Researcher: The target is UPF0235 protein DRQ04_00630, and the binder is an 89-residue minibinder. Here are the two sequences we start from.

Target: MESVIRFRVKPGAGRNRVLGVDELGIVHVEIKEPPQKGKANRELIRFLARLTGIDREKIRIKSGLTSRDKRIAFEGADRETVLSRIIG
Binder, starting design: KISFKKAKRIYKIMYFHYRYVNARPSESDFKEIFKEFLEENLGSIKDFDSLYNSVKKATGLSFSKDEEFSEEDLAFDLDDLDDILNEDD

Predicted structure:
């Protein structure tokens, strides 16, 4: 079982921060690392793992590798659980 | 429409970045990501599966074994993909 959640990512922001969830259910996040050399993407996965407690190996980018608009899969947790851990 | 040379370059860049980011890579997810990028920029691709298999074979980059990454493998950035798409053939 896996949950897929849509994210809008702002890289190079100086800090990692969840901005909130918009009316479309998209989670807006800032990531401290720049977009170059996959740094922002890798930091995003690390950040989400820390927030959710889900192992990094169970978090994957399903779409939007090159885009700020991403779909990210979380194995072993439902959507409500993942969102509650991200937003708090 | 995309030349085979450009498709190979894009595949290589996306392959290494995908595997750098995802600790447990999935070829099916990567194949969809590659397709998504190409179709967003070029429109529907006739016989995408044939293109994918040809590019995979030509690059020698597969998901059947572990790959070690070097700085050289990430030398081109994901931001360079737009430039590659816009190059004259």
């Amino acid at each position: 079982m896996e949950s897929v959640i849509r994210f809008r990512v702002k890289p190079g922001a100086g800090r990692n921060r969840v901005l909130g969830v918009d009316e479309l259910g998209i989670v807006h996040v800032e990531i401290k690392e720049p977009p170059q050399k996959g740094k922002a993407n890798r930091e995003l996965i690390r950040f989400l793992a820390r927030l959710t407690g889900i192992d990094r190996e169970k978090i994957r980018i399903k779409s939007g590798l090159t885009s700020r608009d991403k779909r990210i899969a979380f194995e072993g947790a439902d959507r409500e659980t993942v969102l509650s851990r991200i937003i708090g | 429409k995309i030349s085979f040379k450009k498709a190979k370059r894009i595949y290589k860049i996306m392959y290494f970045h995908y595997r750098y980011v995802n600790a447990r890579p999935s070829e099916s997810d990567f194949k969809e990501i590659f397709k998504e990028f190409l179709e967003e920029n070029l429109g529907s691709i006739k016989d995408f599966d044939s293109l994918y298999n040809s590019v995979k074979k030509a690059t020698g980059l597969s998901f059947s074994k572990d790959e070690e990454f070097s700085e050289e493998d990430l030398a081109f950035d994901l931001d360079d993909l737009d430039d590659i798409l816009n190059e004259d053939d």

How does the starting design sit?

Modeller: Mostly through helix 1, the loop after it, and helix 2. On helix 1, the binder's H17 lies against the target's K37, Y20 against G38 and R42 with a hydrogen bond to R42, and V21 against N41 and I61. In the loop, the N22 side chain hydrogen-bonds to the backbone of I61, a strand residue, while R24 pairs with the acidic E57 and E75. On helix 2, D29 forms salt bridges with R60 and K62, I33 rests on K62 and L65, and E36 hydrogen-bonds to the backbone of G64. Near the C-terminus, D77 and L78 reach Q36, K37, L65 and T66. All of this, including every effect on binding, is estimated from modeled structures; no experiment has tested it.

Researcher: Trial 1 is N22D, in the loop after helix 1. Does N22D weaken the interaction between the binder and the target?

Modeller: Yes, the predictions have it weakening the interaction greatly, so the working design stays as it is. N22 holds the backbone of I61; D22 has no dependable placement in the model. Charge alone doesn't account for this, since the target's basic R60 is nearby and might have been expected to welcome an acid.

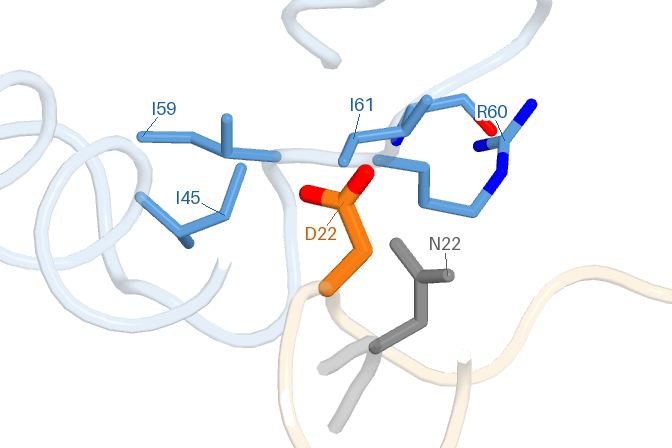
N22D, with the old side chain in gray, the new one in orange and the target's I45, I59, R60 and I61 in blue; the variant is laid onto the earlier design's pose. Only one of the repeated predictions is pictured each time, with dashes for its possible hydrogen bonds; a bond that most other predictions lack is treated as absent in the text.

Researcher: Trial 2 is K57E, on helix 3. Estimate whether K57E improves, impairs, or maintains binding.

Modeller: It likely maintains binding, and the working design is kept. Neither K57 nor E57 of the binder has a steady contact with the target, so even a reversal of charge probably has little to act on. L78 loses its contact with the target's L65, without a clear effect on the prediction.

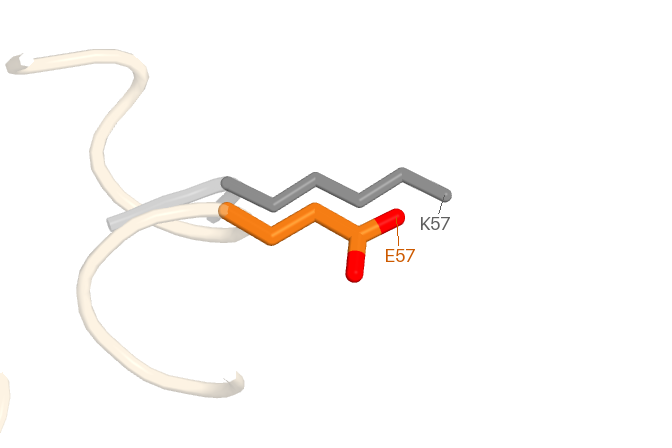
K57E, where no target residue is close enough to be drawn.

Researcher: Trial 3 is Y20E, on helix 1. What is the expected affinity change for the Y20E variant?

Modeller: None to speak of, so Y20 remains. Y20 lies against G38 and R42 and hydrogen-bonds to R42. E20 gives up G38 but forms a salt bridge with R42, and its backbone hydrogen-bonds to R56. Opposite charges plausibly make up for the lost ring. Around it, H17 shifts from K37 to G38 and N41, V21 loses I61, and D77 loses Q36.

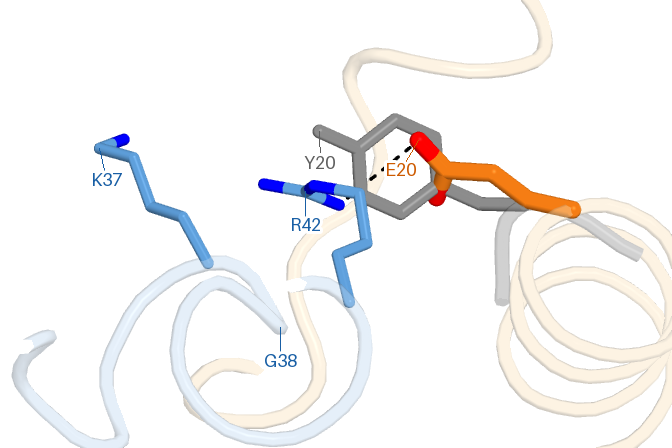
Y20E, with the target's K37, G38 and R42.

Researcher: Trial 4 returns to the loop with N22Y. Is the N22Y variant a weaker or stronger partner for the target?

Modeller: Weaker, it appears from the predictions, and N22 stays in the working design. The side-chain hydrogen bond to the backbone of I61 is gone, and Y22 can't be placed reliably. The larger side chain may simply not fit where N22 does.

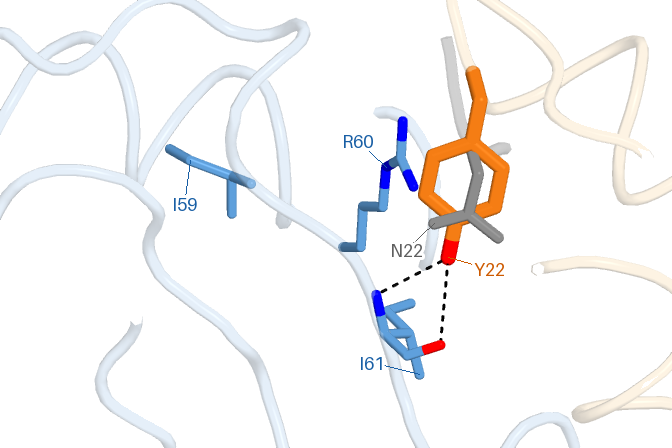
N22Y, with the target's I59, R60 and I61.

Researcher: Trial 5 is E36N, on helix 2. Evaluate the effect of E36N on the affinity of the binder for the target.

Modeller: Predicted affinity decreases, and E36 is retained. The E36 side chain hydrogen-bonds to the backbone of G64, in a target loop, whereas N36 has no settled position. Both are polar, but N is shorter, so it may not reach.

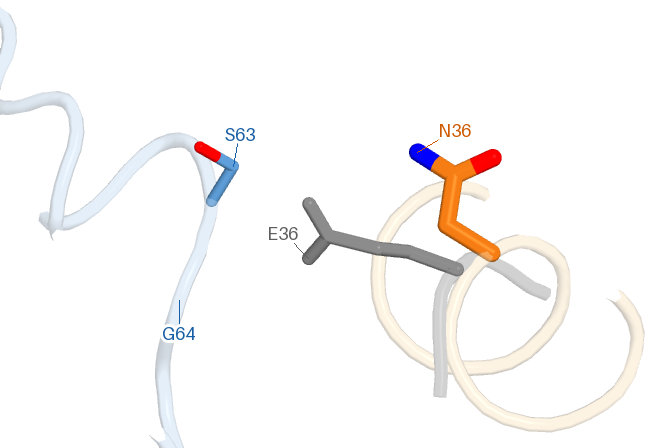
E36N, with the target's S63 and G64.

Researcher: Trial 6 is V21T, on helix 1. Does V21T weaken the interaction between the binder and the target?

Modeller: No, the interaction is predicted to be essentially unaffected, and V21 is kept. T21 touches the same N41 and I61 as V21 did. The two side chains are close in size, which probably explains the small difference. Y20 now hydrogen-bonds to R42 through its backbone rather than its side chain.

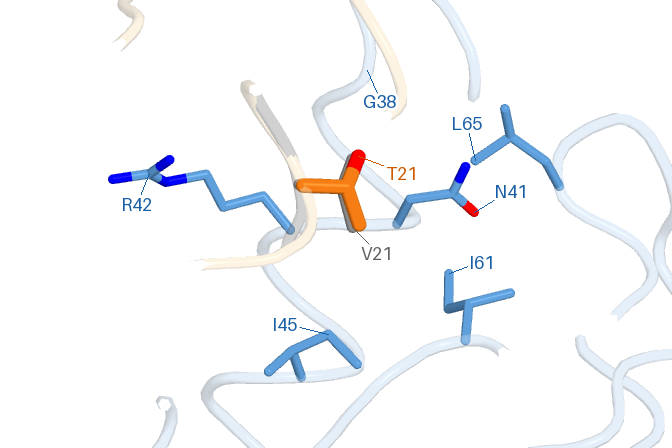
V21T, with the target's G38, N41, R42, I45, I61 and L65.

Researcher: Trial 7 is I33R, on helix 2. Estimate whether I33R improves, impairs, or maintains binding.

Modeller: It likely impairs binding, and by a large margin, so I33 stays. I33 sits against K62 and L65; R33 finds no trustworthy position. A positive charge facing the target's own K62, in place of a greasy side chain, is a likely reason.

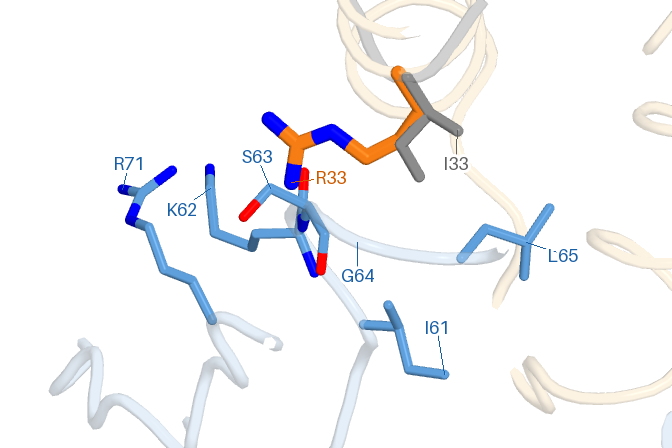
I33R, with the target's I61, K62, S63, G64, L65 and R71; the variant is laid onto the earlier design's pose.

Researcher: Trial 8 is D79N, on helix 4. What is the expected affinity change for the D79N variant?

Modeller: None to speak of, and the working design doesn't change. D79 only grazes P35 and Q36, and N79 only grazes Q36, so the lost charge probably matters little here. The side-chain hydrogen bond from Y20 to R42 also disappears, again with no clear predicted cost.

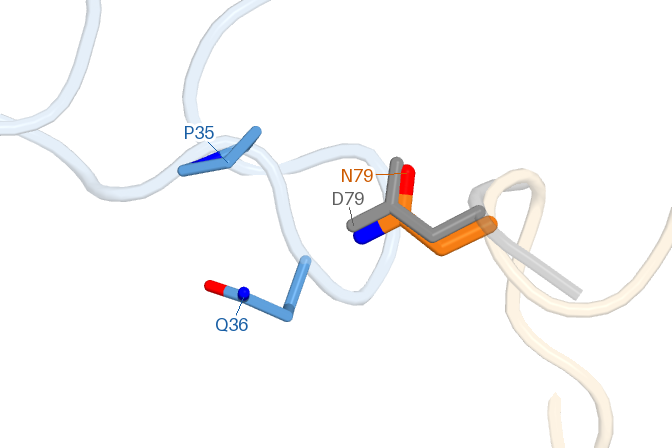
D79N, with the target's P35 and Q36.

Researcher: Trial 9 puts a third side chain at the loop position, N22H. Is the N22H variant a weaker or stronger partner for the target?

Modeller: Stronger, it appears, and by a large predicted margin; N22H joins the working design. H22 keeps the side-chain hydrogen bond to the backbone of I61 and adds contacts with I45, R60 and I61. A ring that is both polar and aromatic can plausibly do both jobs, where N22 had only the hydrogen bond. Nearby, A23 gains R56 and L74 gains K37, while V21 loses I61 and Y20 loses its hydrogen bond to R42.

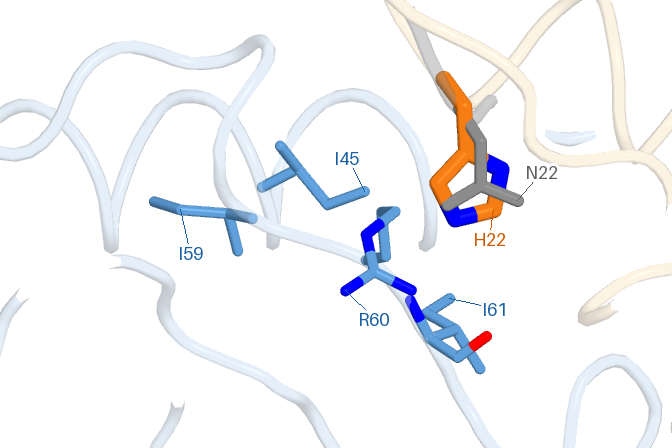
N22H, with the target's I45, I59, R60 and I61.

Researcher: Trial 10 keeps H22 and adds V21D, right beside it. Evaluate the effect of V21D on the affinity of the binder for the target.

Modeller: Predicted affinity decreases sharply, so V21 stays beside H22. The local contacts don't foretell this: V21 touches N41, and D21 still does, with a hydrogen bond added. Y20 also regains its hydrogen bond to R42, and E36 gains S63, though A23 loses R56 and L74 loses K37. One possible reason is the cost of placing a charge here, as the neutral T21 was tolerated.

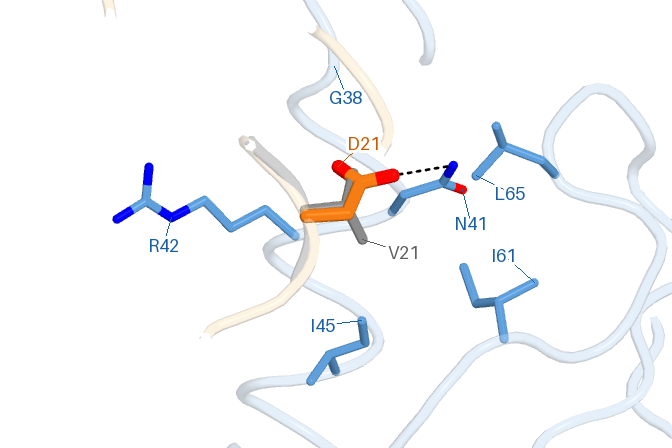
V21D, with the target's G38, N41, R42, I45, I61 and L65.

Researcher: Trial 11 is D80S, on helix 4. Does D80S weaken the interaction between the binder and the target?

Modeller: No, the interaction is predicted to be essentially unaffected, and D80 is kept. Neither D80 nor S80 makes a lasting contact with the target, so removing the charge likely has little direct consequence.

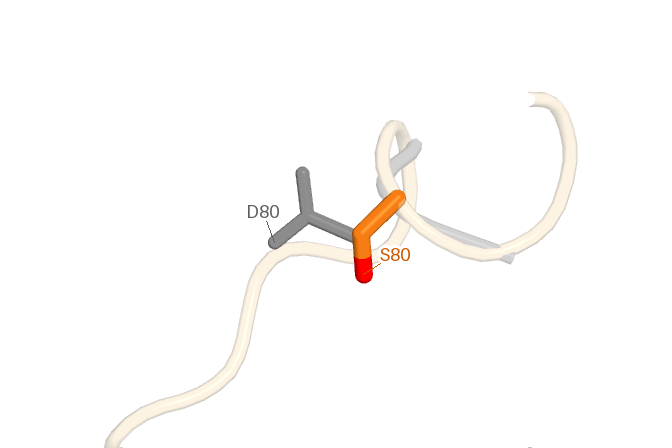
D80S, where no target residue is close enough to be drawn.

Researcher: Trial 12 is S26N, in the loop leading to helix 2. Estimate whether S26N improves, impairs, or maintains binding.

Modeller: It likely maintains binding, and S26 remains. Both S26 and N26 are polar and make only marginal contact with R60, so little changes there. E36 picks up S63, but that brings no clear predicted gain.

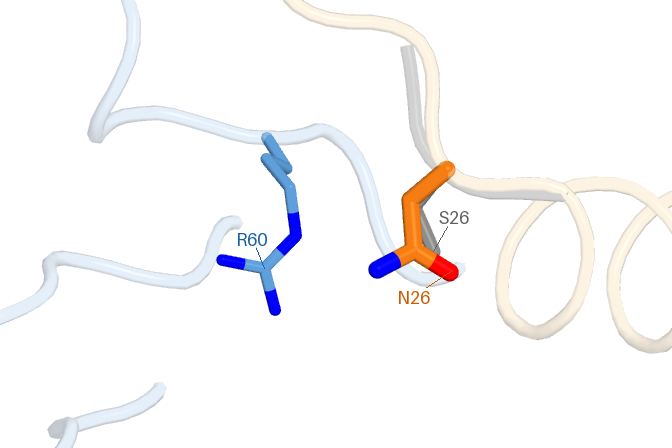
S26N, with the target's R60.

Researcher: Trial 13 is A23V, next to H22. What is the expected affinity change for the A23V variant?

Modeller: None to speak of, and A23 stays. V23 meets the same R56 and E57 as A23. The added bulk seems to be accommodated without paying off. E36 gains S63 while L74 loses K37.

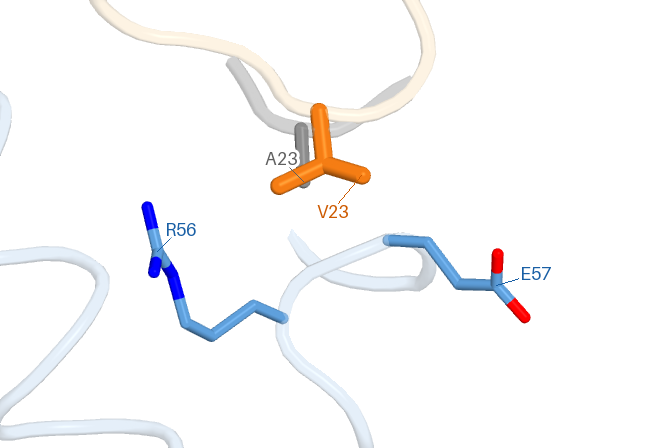
A23V, with the target's R56 and E57.

Researcher: Trial 14 is V21A, on helix 1. Is the V21A variant a weaker or stronger partner for the target?

Modeller: Stronger, it appears, by a plain predicted margin, and A21 is carried forward with H22. A21 still touches N41, as V21 did, and M14 gains L65. A smaller neutral side chain may let the helix settle better, though the contacts only hint at that.

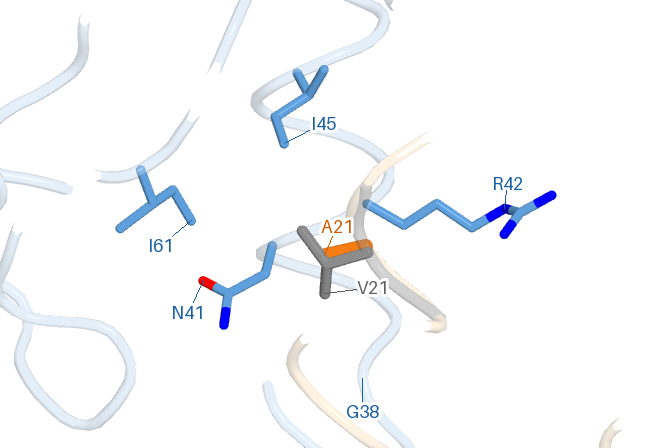
V21A, with the target's G38, N41, R42, I45 and I61.

Researcher: Trial 15 is H17Y, also on helix 1. Evaluate the effect of H17Y on the affinity of the binder for the target.

Modeller: Predicted affinity decreases, so H17 stays. Y17 keeps K37 and adds G38, E71 gains a salt bridge with K39, and L81 gains T66. Against that, F37 loses T66, and D77 loses both Q36 and its hydrogen bond to the backbone of K37. The bulkier ring may be disturbing its surroundings.

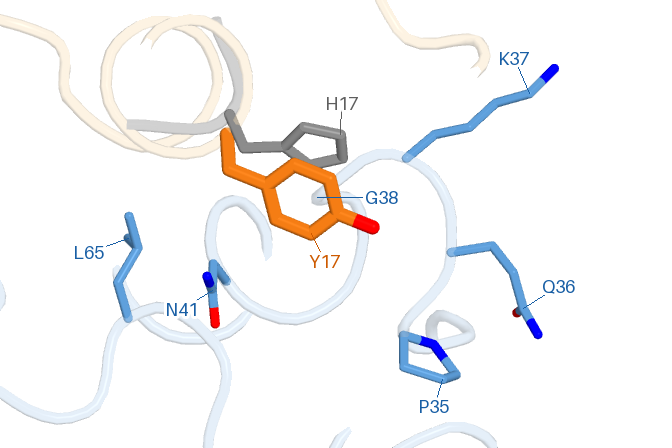
H17Y, with the target's P35, Q36, K37, G38, N41 and L65.

Researcher: Trial 16 is R24K, in the loop after helix 1. Does R24K weaken the interaction between the binder and the target?

Modeller: No, the interaction is predicted to be essentially unaffected, and R24 is kept. In the working design R24 lies against the target's E57, and K24 does the same. Both are positively charged, which probably suits that acidic neighbor equally well.

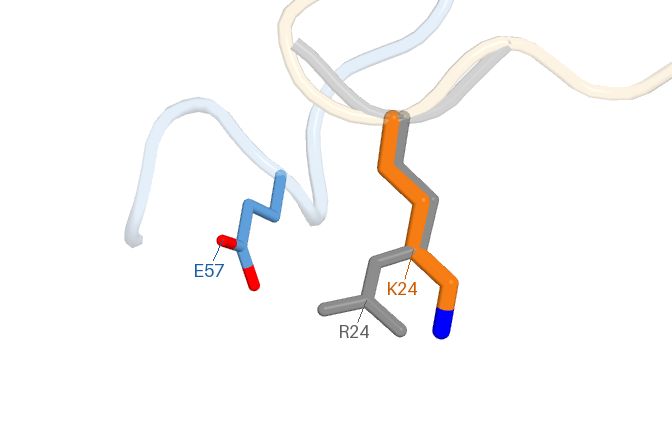
R24K, with the target's E57.

Researcher: Where does that leave the working design?

Modeller: With two replacements, N22H and V21A, and a predicted affinity far above the starting design's. Its modeled interface is confident.

Best design: KISFKKAKRIYKIMYFHYRYAHARPSESDFKEIFKEFLEENLGSIKDFDSLYNSVKKATGLSFSKDEEFSEEDLAFDLDDLDDILNEDD

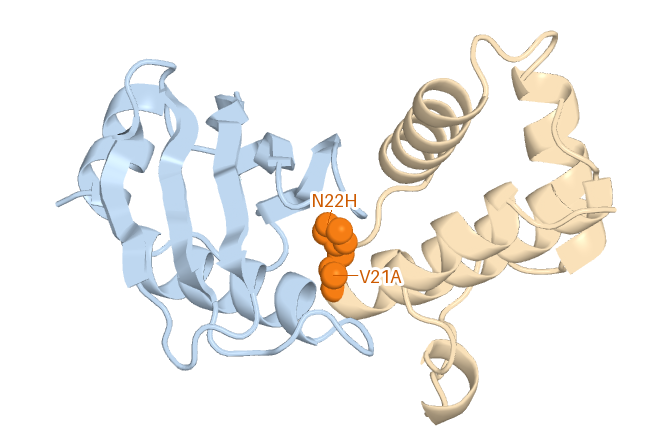
The whole final complex, with the target in pale blue, the binder in pale orange and the side chains that differ from the start as orange spheres.

Researcher: So what does this target want from a binder?

Modeller: The predictions favor H at position 22, where it combines a hydrogen bond to the I61 backbone with contacts to I45, R60 and I61; D and Y both fare worse than N there. Beside it, position 21 favors a small, neutral side chain. A does better than V once H22 is present, T merely matches V in the original setting, and D is to be avoided.

On helix 2, keep I33 greasy against K62 and L65 and avoid a positive charge there. Keep E36 for the G64 backbone, since N falls short. D29, facing the basic R60 and K62, looks well matched but is untested.

H17 is preferred to Y against K37. Position 24 accepts either positive residue near E57, and position 20 accepts Y or E near R42. Position 23 takes A or V. The replacements tried at 26, 57, 79 and 80, where contact is slight or absent, change little.

A wider caution comes from D21: an added contact doesn't guarantee better predicted binding.